Our target is a Bacillus protein annotated as group-specific protein, and the sequence we use may be a single domain of it. The site is a mostly helical surface, where a nonpolar patch lies among charged side chains, with a loop at one end.

Here is the target: MTTPQELRALADDKKKMEGDIFASSMIKEIEIEMIEKANAGNYELKIQANSGLNRDNWLTEPHLYNALISKLKNSGFEISHSDDMRDGTYMIIKW

And here is our starting minibinder, 63 residues long: MKITKSEKEFVEKLVKREGVDNAIELVEEVAEENGIEDFDDPSDYREYFYYKVLKELKKLKKQ

A model of the two together, with the target as the first chain:
Amino acid sequence: MTTPQELRALADDKKKMEGDIFASSMIKEIEIEMIEKANAGNYELKIQANSGLNRDNWLTEPHLYNALISKLKNSGFEISHSDDMRDGTYMIIKW
Amino acid sequence: MKITKSEKEFVEKLVKREGVDNAIELVEEVAEENGIEDFDDPSDYREYFYYKVLKELKKLKKQ
Repeated sequence: MTTPQELRALADDKKKMEGDIFASSMIKEIEIEMIEKANAGNYELKIQANSGLNRDNWLTEPHLYNALISKLKNSGFEISHSDDMRDGTYMIIKW
Repeated sequence: MKITKSEKEFVEKLVKREGVDNAIELVEEVAEENGIEDFDDPSDYREYFYYKVLKELKKLKKQ
């Protein structure tokens, strides 16, 4: 009989595959915005819930924002993320 | 194996962001990075996922 752990692993694999594709796509748009901020003399990009960058609502979807955070951290960026009513919904990318 | 409604919605969002040609190229790159190079016998879960997504993308390209 299939175990709960086996079912969770199947669901996690599916979400990971979707997240990997998403992050590889989304990072391109984020990079453009980061370059614009750097050109203006800034050292960070803040992505808020109502941003066009969040139009697919990934700031509140763990398998999507975790895949993106992993790619950004692997490239050397410092990441802060909030999905909390008290602190708000946002991501801050620092360089 | 039949593509689900959820998978079609995922593909539609990807196409809206990338366009169909870029989406195909990107999905092929991600599949290759995960060790999946041939889809003519999708015998495991991961192979079926990428196969279904690429098939749907190629279908949309022909429209």

The target's Met17 and Ile21 form the middle of the site. Leu10, Asp13 and Lys14 lie to one side, and Ser25, Lys28 and the loop residue Asp56 to the other. The binder meets this surface with three helices.

Keep in mind that every structure and binding effect here is computed, and none is measured. Each step makes mutations in the parent sequence, the best binder up to that point.

## Step 1: Positions 18, 45 and 47

We begin with Glu18 to Leu, Tyr45 to Asp and Glu47 to Gln, and the design ranks far worse. Leucine gives up a hydrogen bond to the target's Ser25 and a salt bridge to its Lys28. On helix 3, tyrosine lies across the target's Leu10, Asp13, Lys14 and Met17, whereas aspartate reaches only Leu10. Position 47 makes no lasting contact, so the other two are the likelier causes.

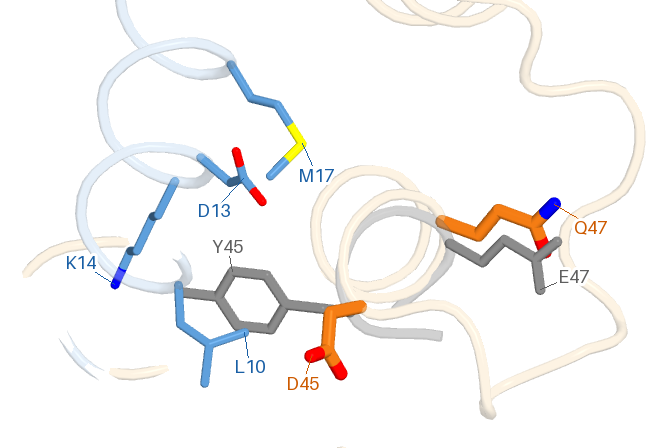
Tyr45 to Asp and Glu47 to Gln, with old side chains in gray, new ones in orange, and the target's Leu10, Asp13, Lys14 and Met17 in blue. Throughout, dashed lines are the polar contacts of just the one model drawn; only those that persist from model to model count as bonds in the text.

## Step 2: Position 10

Phe10 to Ser, on its own, lowers predicted affinity. The ring on helix 1 rests against the target's Glu18 and Ile21, and serine holds neither. A small polar side chain presumably leaves this part of the patch uncovered.

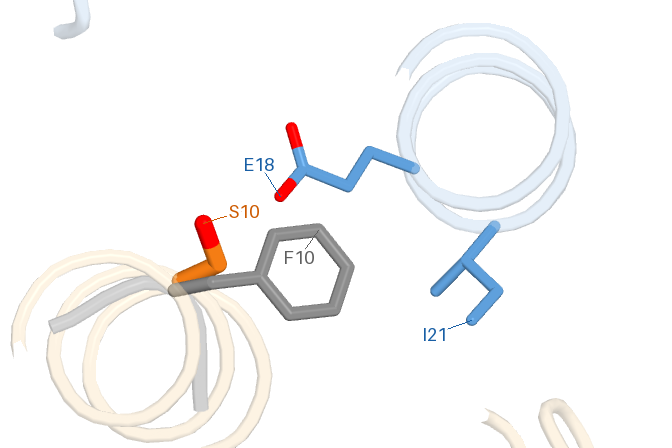
Phe10 to Ser, beside the target's Glu18 and Ile21.

## Step 3: Position 7

Glu7 to Asp leaves the ranking about the same, so we keep the parent sequence. The shorter acid on helix 1 retains the salt bridge to the target's Lys14, though it no longer lies along that side chain and sits near the target's negative Glu18.

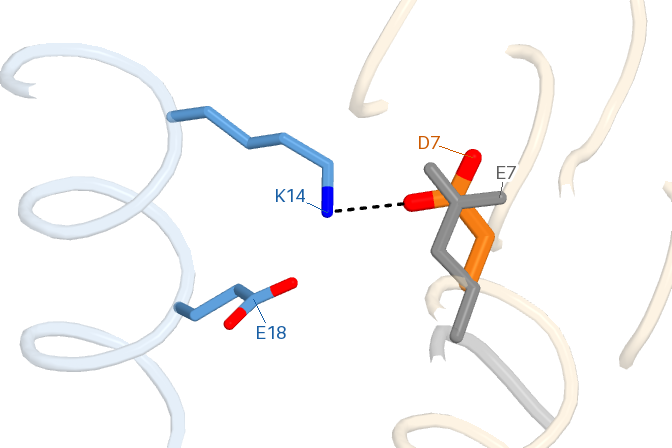
Glu7 to Asp, with the target's Lys14 and Glu18.

## Step 4: Position 50

With Tyr50 to Phe, predicted affinity is essentially unchanged, and tyrosine stays. Either ring on helix 3 touches the target's Met17, and phenylalanine also reaches Ile21. Neither the hydroxyl nor the added contact appears to matter much.

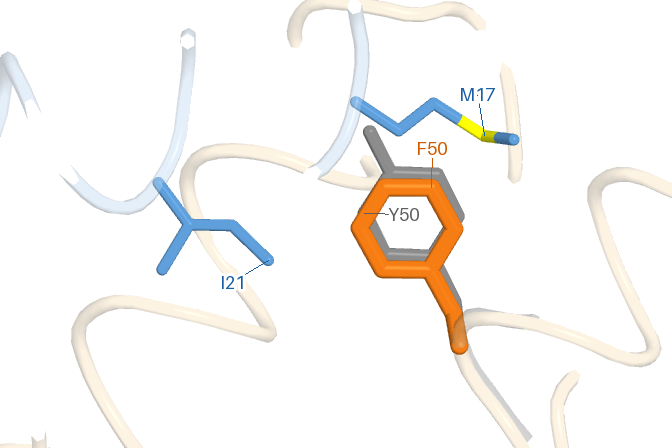
Tyr50 to Phe, near the target's Met17 and Ile21.

## Step 5: Positions 14 and 30

Leu14 to Phe together with Val30 to Leu ranks far worse. Both positions, on helices 1 and 2, still touch the target's Ile21. Phenylalanine adds the target's Ser25, while leucine loses Asp20. Meanwhile, the binder's Val27 and Phe49 come away from Ile21, which suggests that the extra bulk crowds a closely fitted cluster.

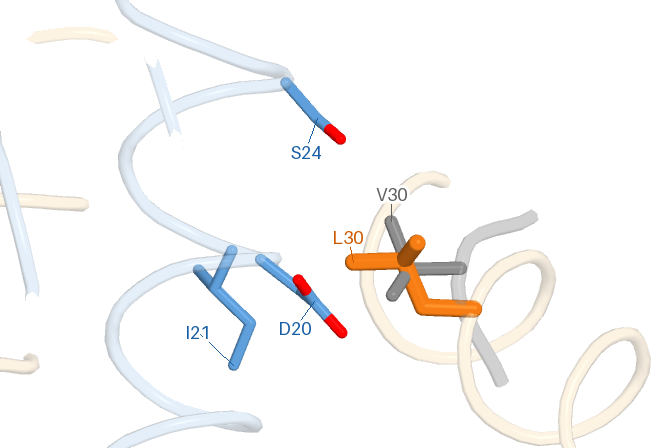
Val30 to Leu, with the target's Asp20, Ile21 and Ser24.

## Step 6: Positions 10, 17 and 18

Next come Phe10 to Arg, Arg17 to Met and Glu18 to Ser, and predicted affinity is far lower. The binder cannot be placed reliably, so we can only consider what is removed. In the parent sequence, Arg17 lies against the target's Phe22, hydrogen bonds to Ser25 and pairs with Asp56. Losing it along with the ring and the acid probably strips helix 1 of much of its grip.

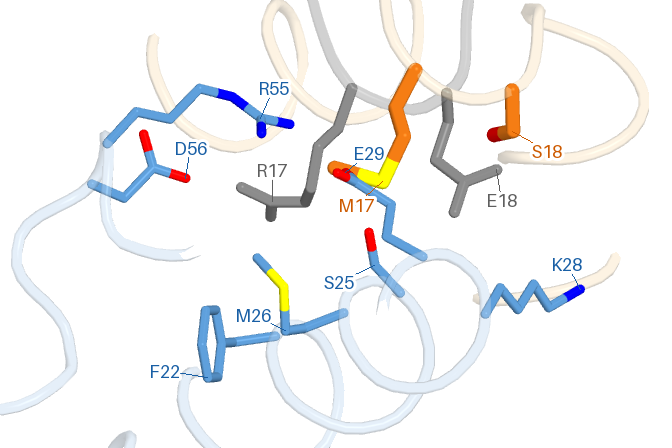
Arg17 to Met and Glu18 to Ser, with target residues including Phe22, Ser25, Lys28 and Asp56.

## Step 7: Positions 32, 38 and 45

Glu32 to Lys, Asp38 to Asn and Tyr45 to Ser rank better together, and all three enter the parent sequence. The contacts don't explain this. Position 32 on helix 2 and position 38 in a loop have no lasting target partner, and serine only grazes the target's Leu10, giving up tyrosine's broad contact and its hydrogen bond to the Leu10 backbone.

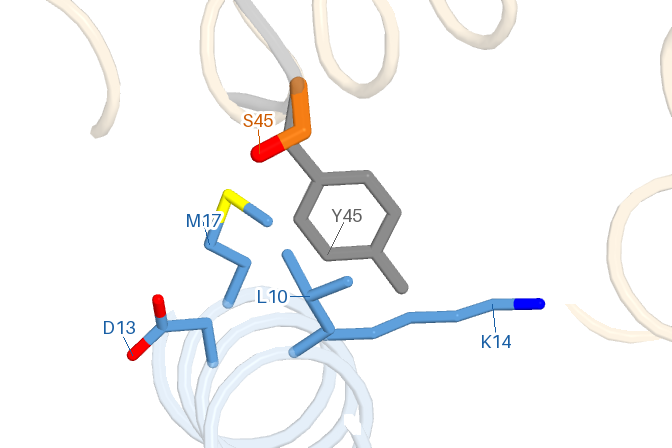
Tyr45 to Ser, facing the target's Leu10, Asp13, Lys14 and Met17.

## Step 8: Position 27

Val27 to Met ranks worse. Methionine on helix 2 still meets the target's Ile21, but the binder's Leu26 loses that residue, and its Val30 loses the target's Asp20. The longer side chain seems to disturb its neighbors' fit.

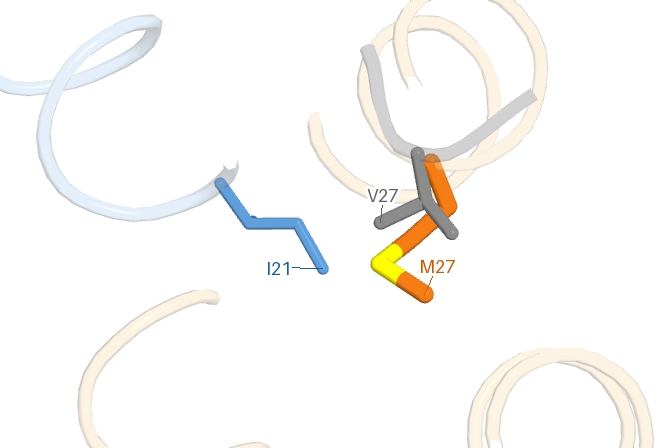
Val27 to Met, next to the target's Ile21.

## Step 9: Positions 28 and 46

Combining Glu28 to Lys with Arg46 to Val makes little difference to the ranking, and neither is kept. The binder's position 28 has no steady partner either way. On helix 3, valine touches the target's Met17 as arginine does, so the charge there looks dispensable.

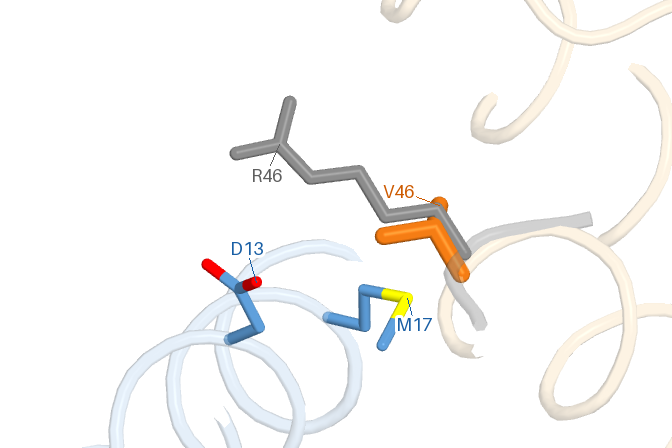
Arg46 to Val, with the target's Asp13 and Met17.

## Step 10: Positions 32, 34 and 50

For Lys32 to Glu, Asn34 to Glu and Tyr50 to Phe, predicted affinity is lower. Asparagine on helix 2 only brushes the target's Lys16 and Asp20. Glutamate pairs with Lys16 and touches Met17, but brings its charge close to Asp20. Phe50 again reaches the target's Ile21 and is neutral alone in step 4, so suspicion falls on that repulsion or on undoing the binder's Lys32.

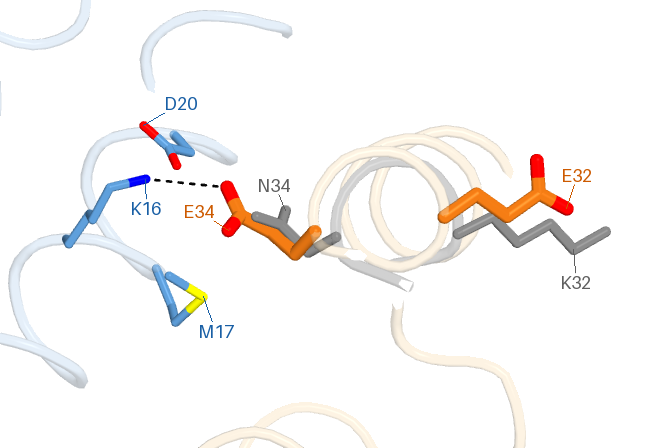
Asn34 to Glu and Lys32 to Glu, with the target's Lys16, Met17 and Asp20.

## Step 11: Positions 21 and 45

Asp21 to Glu with Ser45 to Tyr ranks about level, and the parent sequence stands. The binder's position 21 makes no steady contact, while tyrosine again spreads over the target's Leu10, Asp13, Lys14 and Met17. That larger footprint apparently buys little, and it hints that serine alone does not account for step 7.

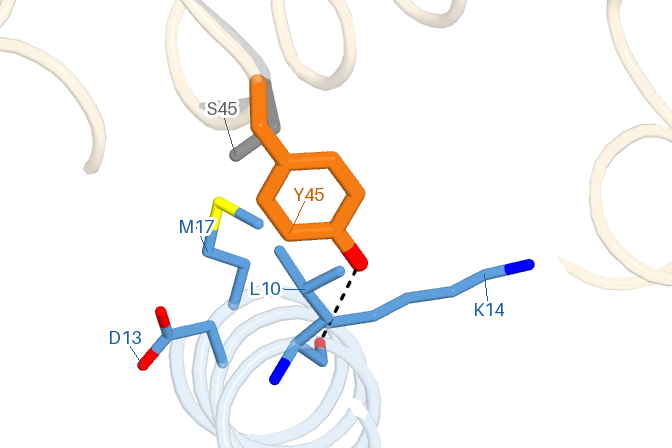
Ser45 to Tyr, beside the target's Leu10, Asp13, Lys14 and Met17.

## Step 12: Position 7

We see Glu7 to Asp again, now in the current parent sequence, and predicted affinity holds steady. As before, the salt bridge to the target's Lys14 survives and the acid sits near the target's Glu18. Either length seems acceptable, and glutamate stays.

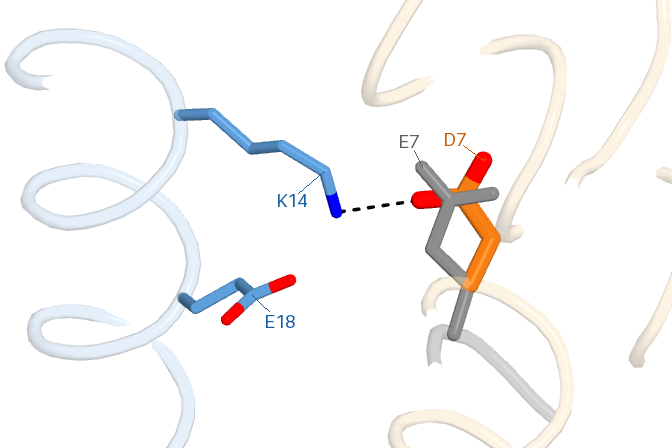
Glu7 to Asp, near the target's Lys14 and Glu18.

## Step 13: Position 46

Arg46 to Ala ranks about the same and is not carried forward. Even alanine keeps the contact with the target's Met17. Taken with the valine result, this suggests that most of the arginine side chain contributes little.

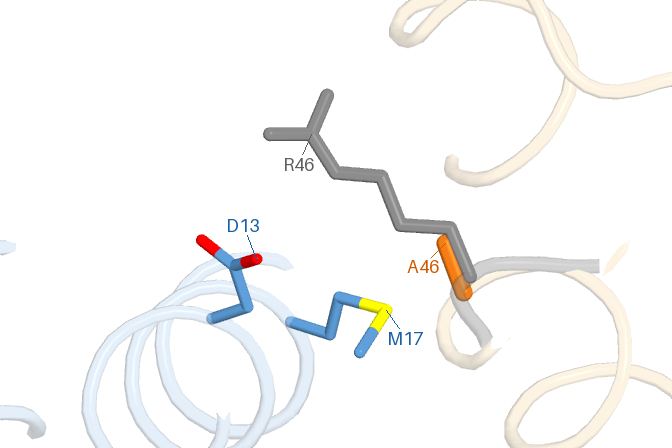
Arg46 to Ala, alongside the target's Asp13 and Met17.

## Step 14: Position 49

Phe49 to Ala gives higher predicted affinity and joins the parent sequence. The ring on helix 3 touches the target's Lys14, Met17, Glu18 and Ile21, while alanine keeps only Met17.

Now look at the rest of the binder. Ser45 gains contact with the target's Leu10 and a hydrogen bond to Asp13, and the binder's Lys13 reaches the target's Asp56. There are losses too, including the salt bridge from the binder's Glu7 to the target's Lys14. A plausible reading is that removing the ring lets the binder settle into a better overall fit.

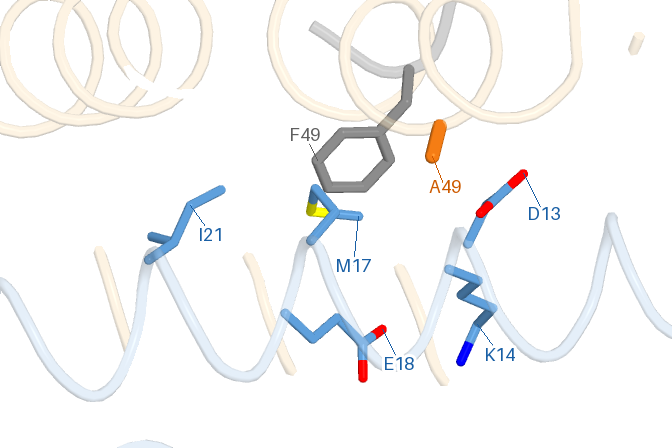
Phe49 to Ala, with the target's Asp13, Lys14, Met17, Glu18 and Ile21.

## Step 15: Positions 18 and 34

The pair Glu18 to Gln and Asn34 to Arg ranks worse. Glutamine keeps the hydrogen bond to the target's Ser25 but, being neutral, loses the salt bridge to Lys28. Arginine pairs with the target's Asp20 while approaching its positive Lys16. Either the lost bridge or the new repulsion could be responsible.

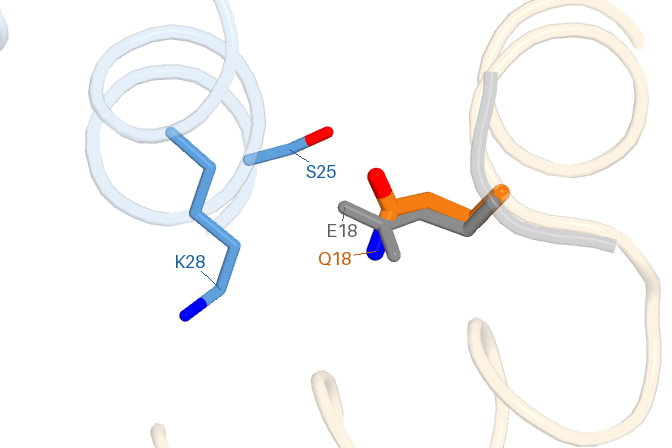
Glu18 to Gln, facing the target's Ser25 and Lys28.

## Step 16: Positions 10, 26 and 27

With Phe10 to Lys, Leu26 to Ser and Val27 to Phe, predicted affinity is far lower, and no dependable arrangement of the complex emerges. In the parent sequence, Phe10 and Val27 flank the target's Ile21, and Leu26 covers its Ser24 and Ser25. Making two of these polar and enlarging the third probably breaks up the nonpolar center.

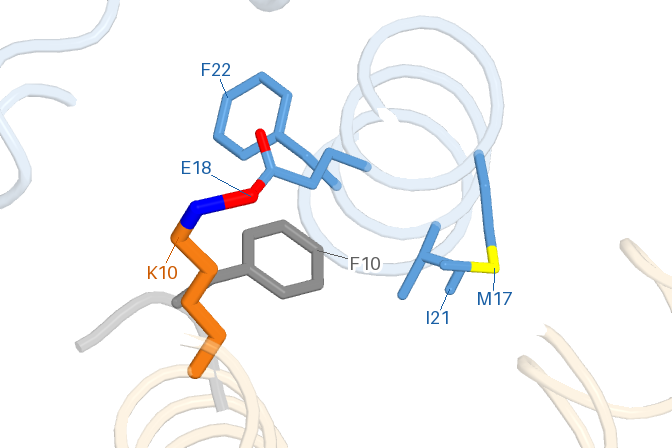
Phe10 to Lys, with the target's Met17, Glu18, Ile21 and Phe22.

## Step 17: Positions 7 and 50

Glu7 to Asp with Tyr50 to Asn ranks better, and we carry both forward. Aspartate restores the salt bridge to the target's Lys14, despite the nearby target Glu18. Asparagine keeps the target's Met17 and lets go of Ile21. Aspartate alone is neutral in earlier steps, but there the bridge is already present, so we cannot assign the gain to either mutation.

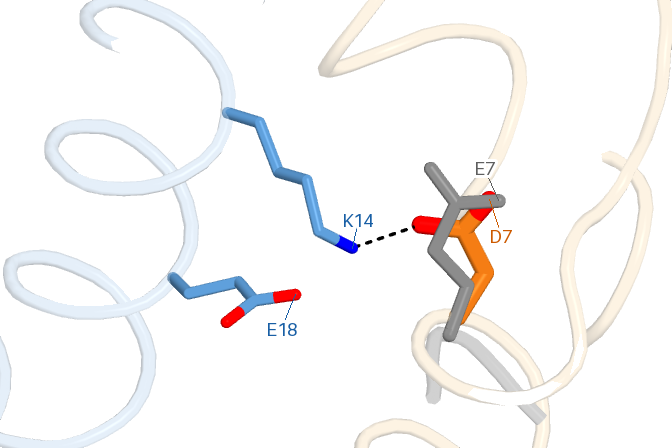
Glu7 to Asp, beside the target's Lys14 and Glu18.

## Step 18: Positions 34, 45 and 50

Asn34 to Glu, Ser45 to Asp and Asn50 to Phe together lower predicted affinity. The binder's Asn34 and Ser45 hydrogen bond to the target's Asp20 and Asp13, respectively, and the mutations leave acid facing acid at both places. That repulsion may outweigh glutamate's new salt bridge to the target's Lys16 and phenylalanine's contact with Ile21.

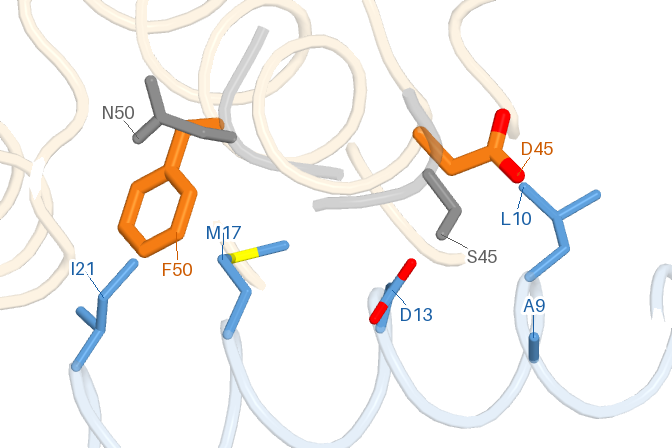
Ser45 to Asp and Asn50 to Phe, with the target's Ala9, Leu10, Asp13, Met17 and Ile21.

## Step 19: Positions 18, 34 and 36

A design with Glu18 to Asp, Asn34 to Phe and Ile36 to Glu ranks far worse. Aspartate still hydrogen bonds to the target's Ser25 but seems too short to reach Lys28. Phenylalanine loses the hydrogen bond to the target's Asp20, and the binder's loop position 36 loses its faint touch on Met17. We cannot separate these costs.

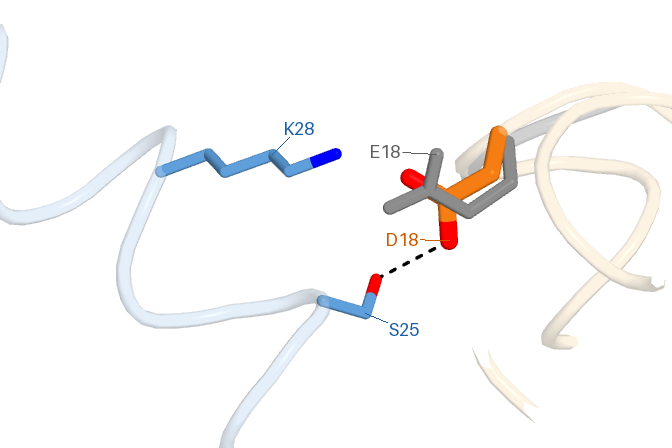
Glu18 to Asp, near the target's Ser25 and Lys28.

## What this target wants

The best design comes from step 17, and here is its sequence: MKITKSDKEFVEKLVKREGVDNAIELVEEVAKENGIENFDDPSDSREYANYKVLKELKKLKKQ

It carries Glu7 to Asp, Glu32 to Lys, Asp38 to Asn, Tyr45 to Ser, Phe49 to Ala and Tyr50 to Asn. It ranks far better than the start, and its interface is predicted with confidence.

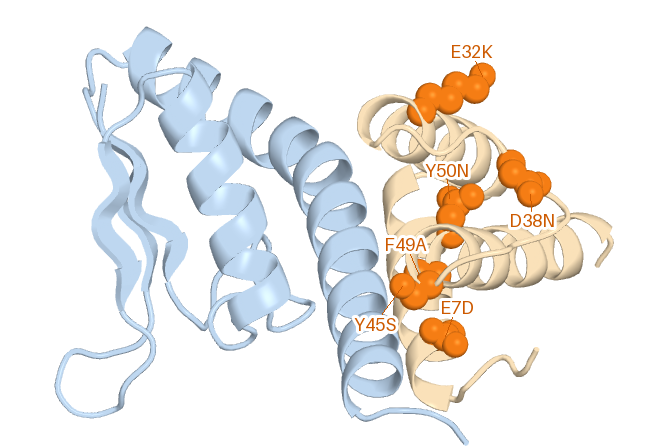
The final complex, with the target in pale blue, the binder in pale orange, and side chains that differ from the start as orange spheres.

The predictions favor a closely fitted nonpolar center, with the binder's Phe10, Leu14, Val27 and Val30 around the target's Ile21, and its Leu26 alongside. Single mutations support keeping the ring at 10 and the compact valine at 27. Designs that add bulk or polarity to this cluster rank worse.

At the edges, they favor an acid at binder position 7 for the target's Lys14, arginine at 17 for Ser25, Glu29 and Asp56, and glutamate at 18 for Ser25 and Lys28, although the evidence for the last two comes from combined mutations. Neutral hydrogen bonding side chains seem to suit binder positions 34 and 45. Avoid an acid at 45, beside the target's Asp13, and either charge at 34, where the target's Lys16 and Asp20 answer each attraction with a repulsion.

Along helix 3, over the target's Met17, the predictions favor alanine over phenylalanine at 49 and accept smaller side chains at 45, 46 and 50. On this part of the site, touching more of the target does not by itself raise predicted affinity.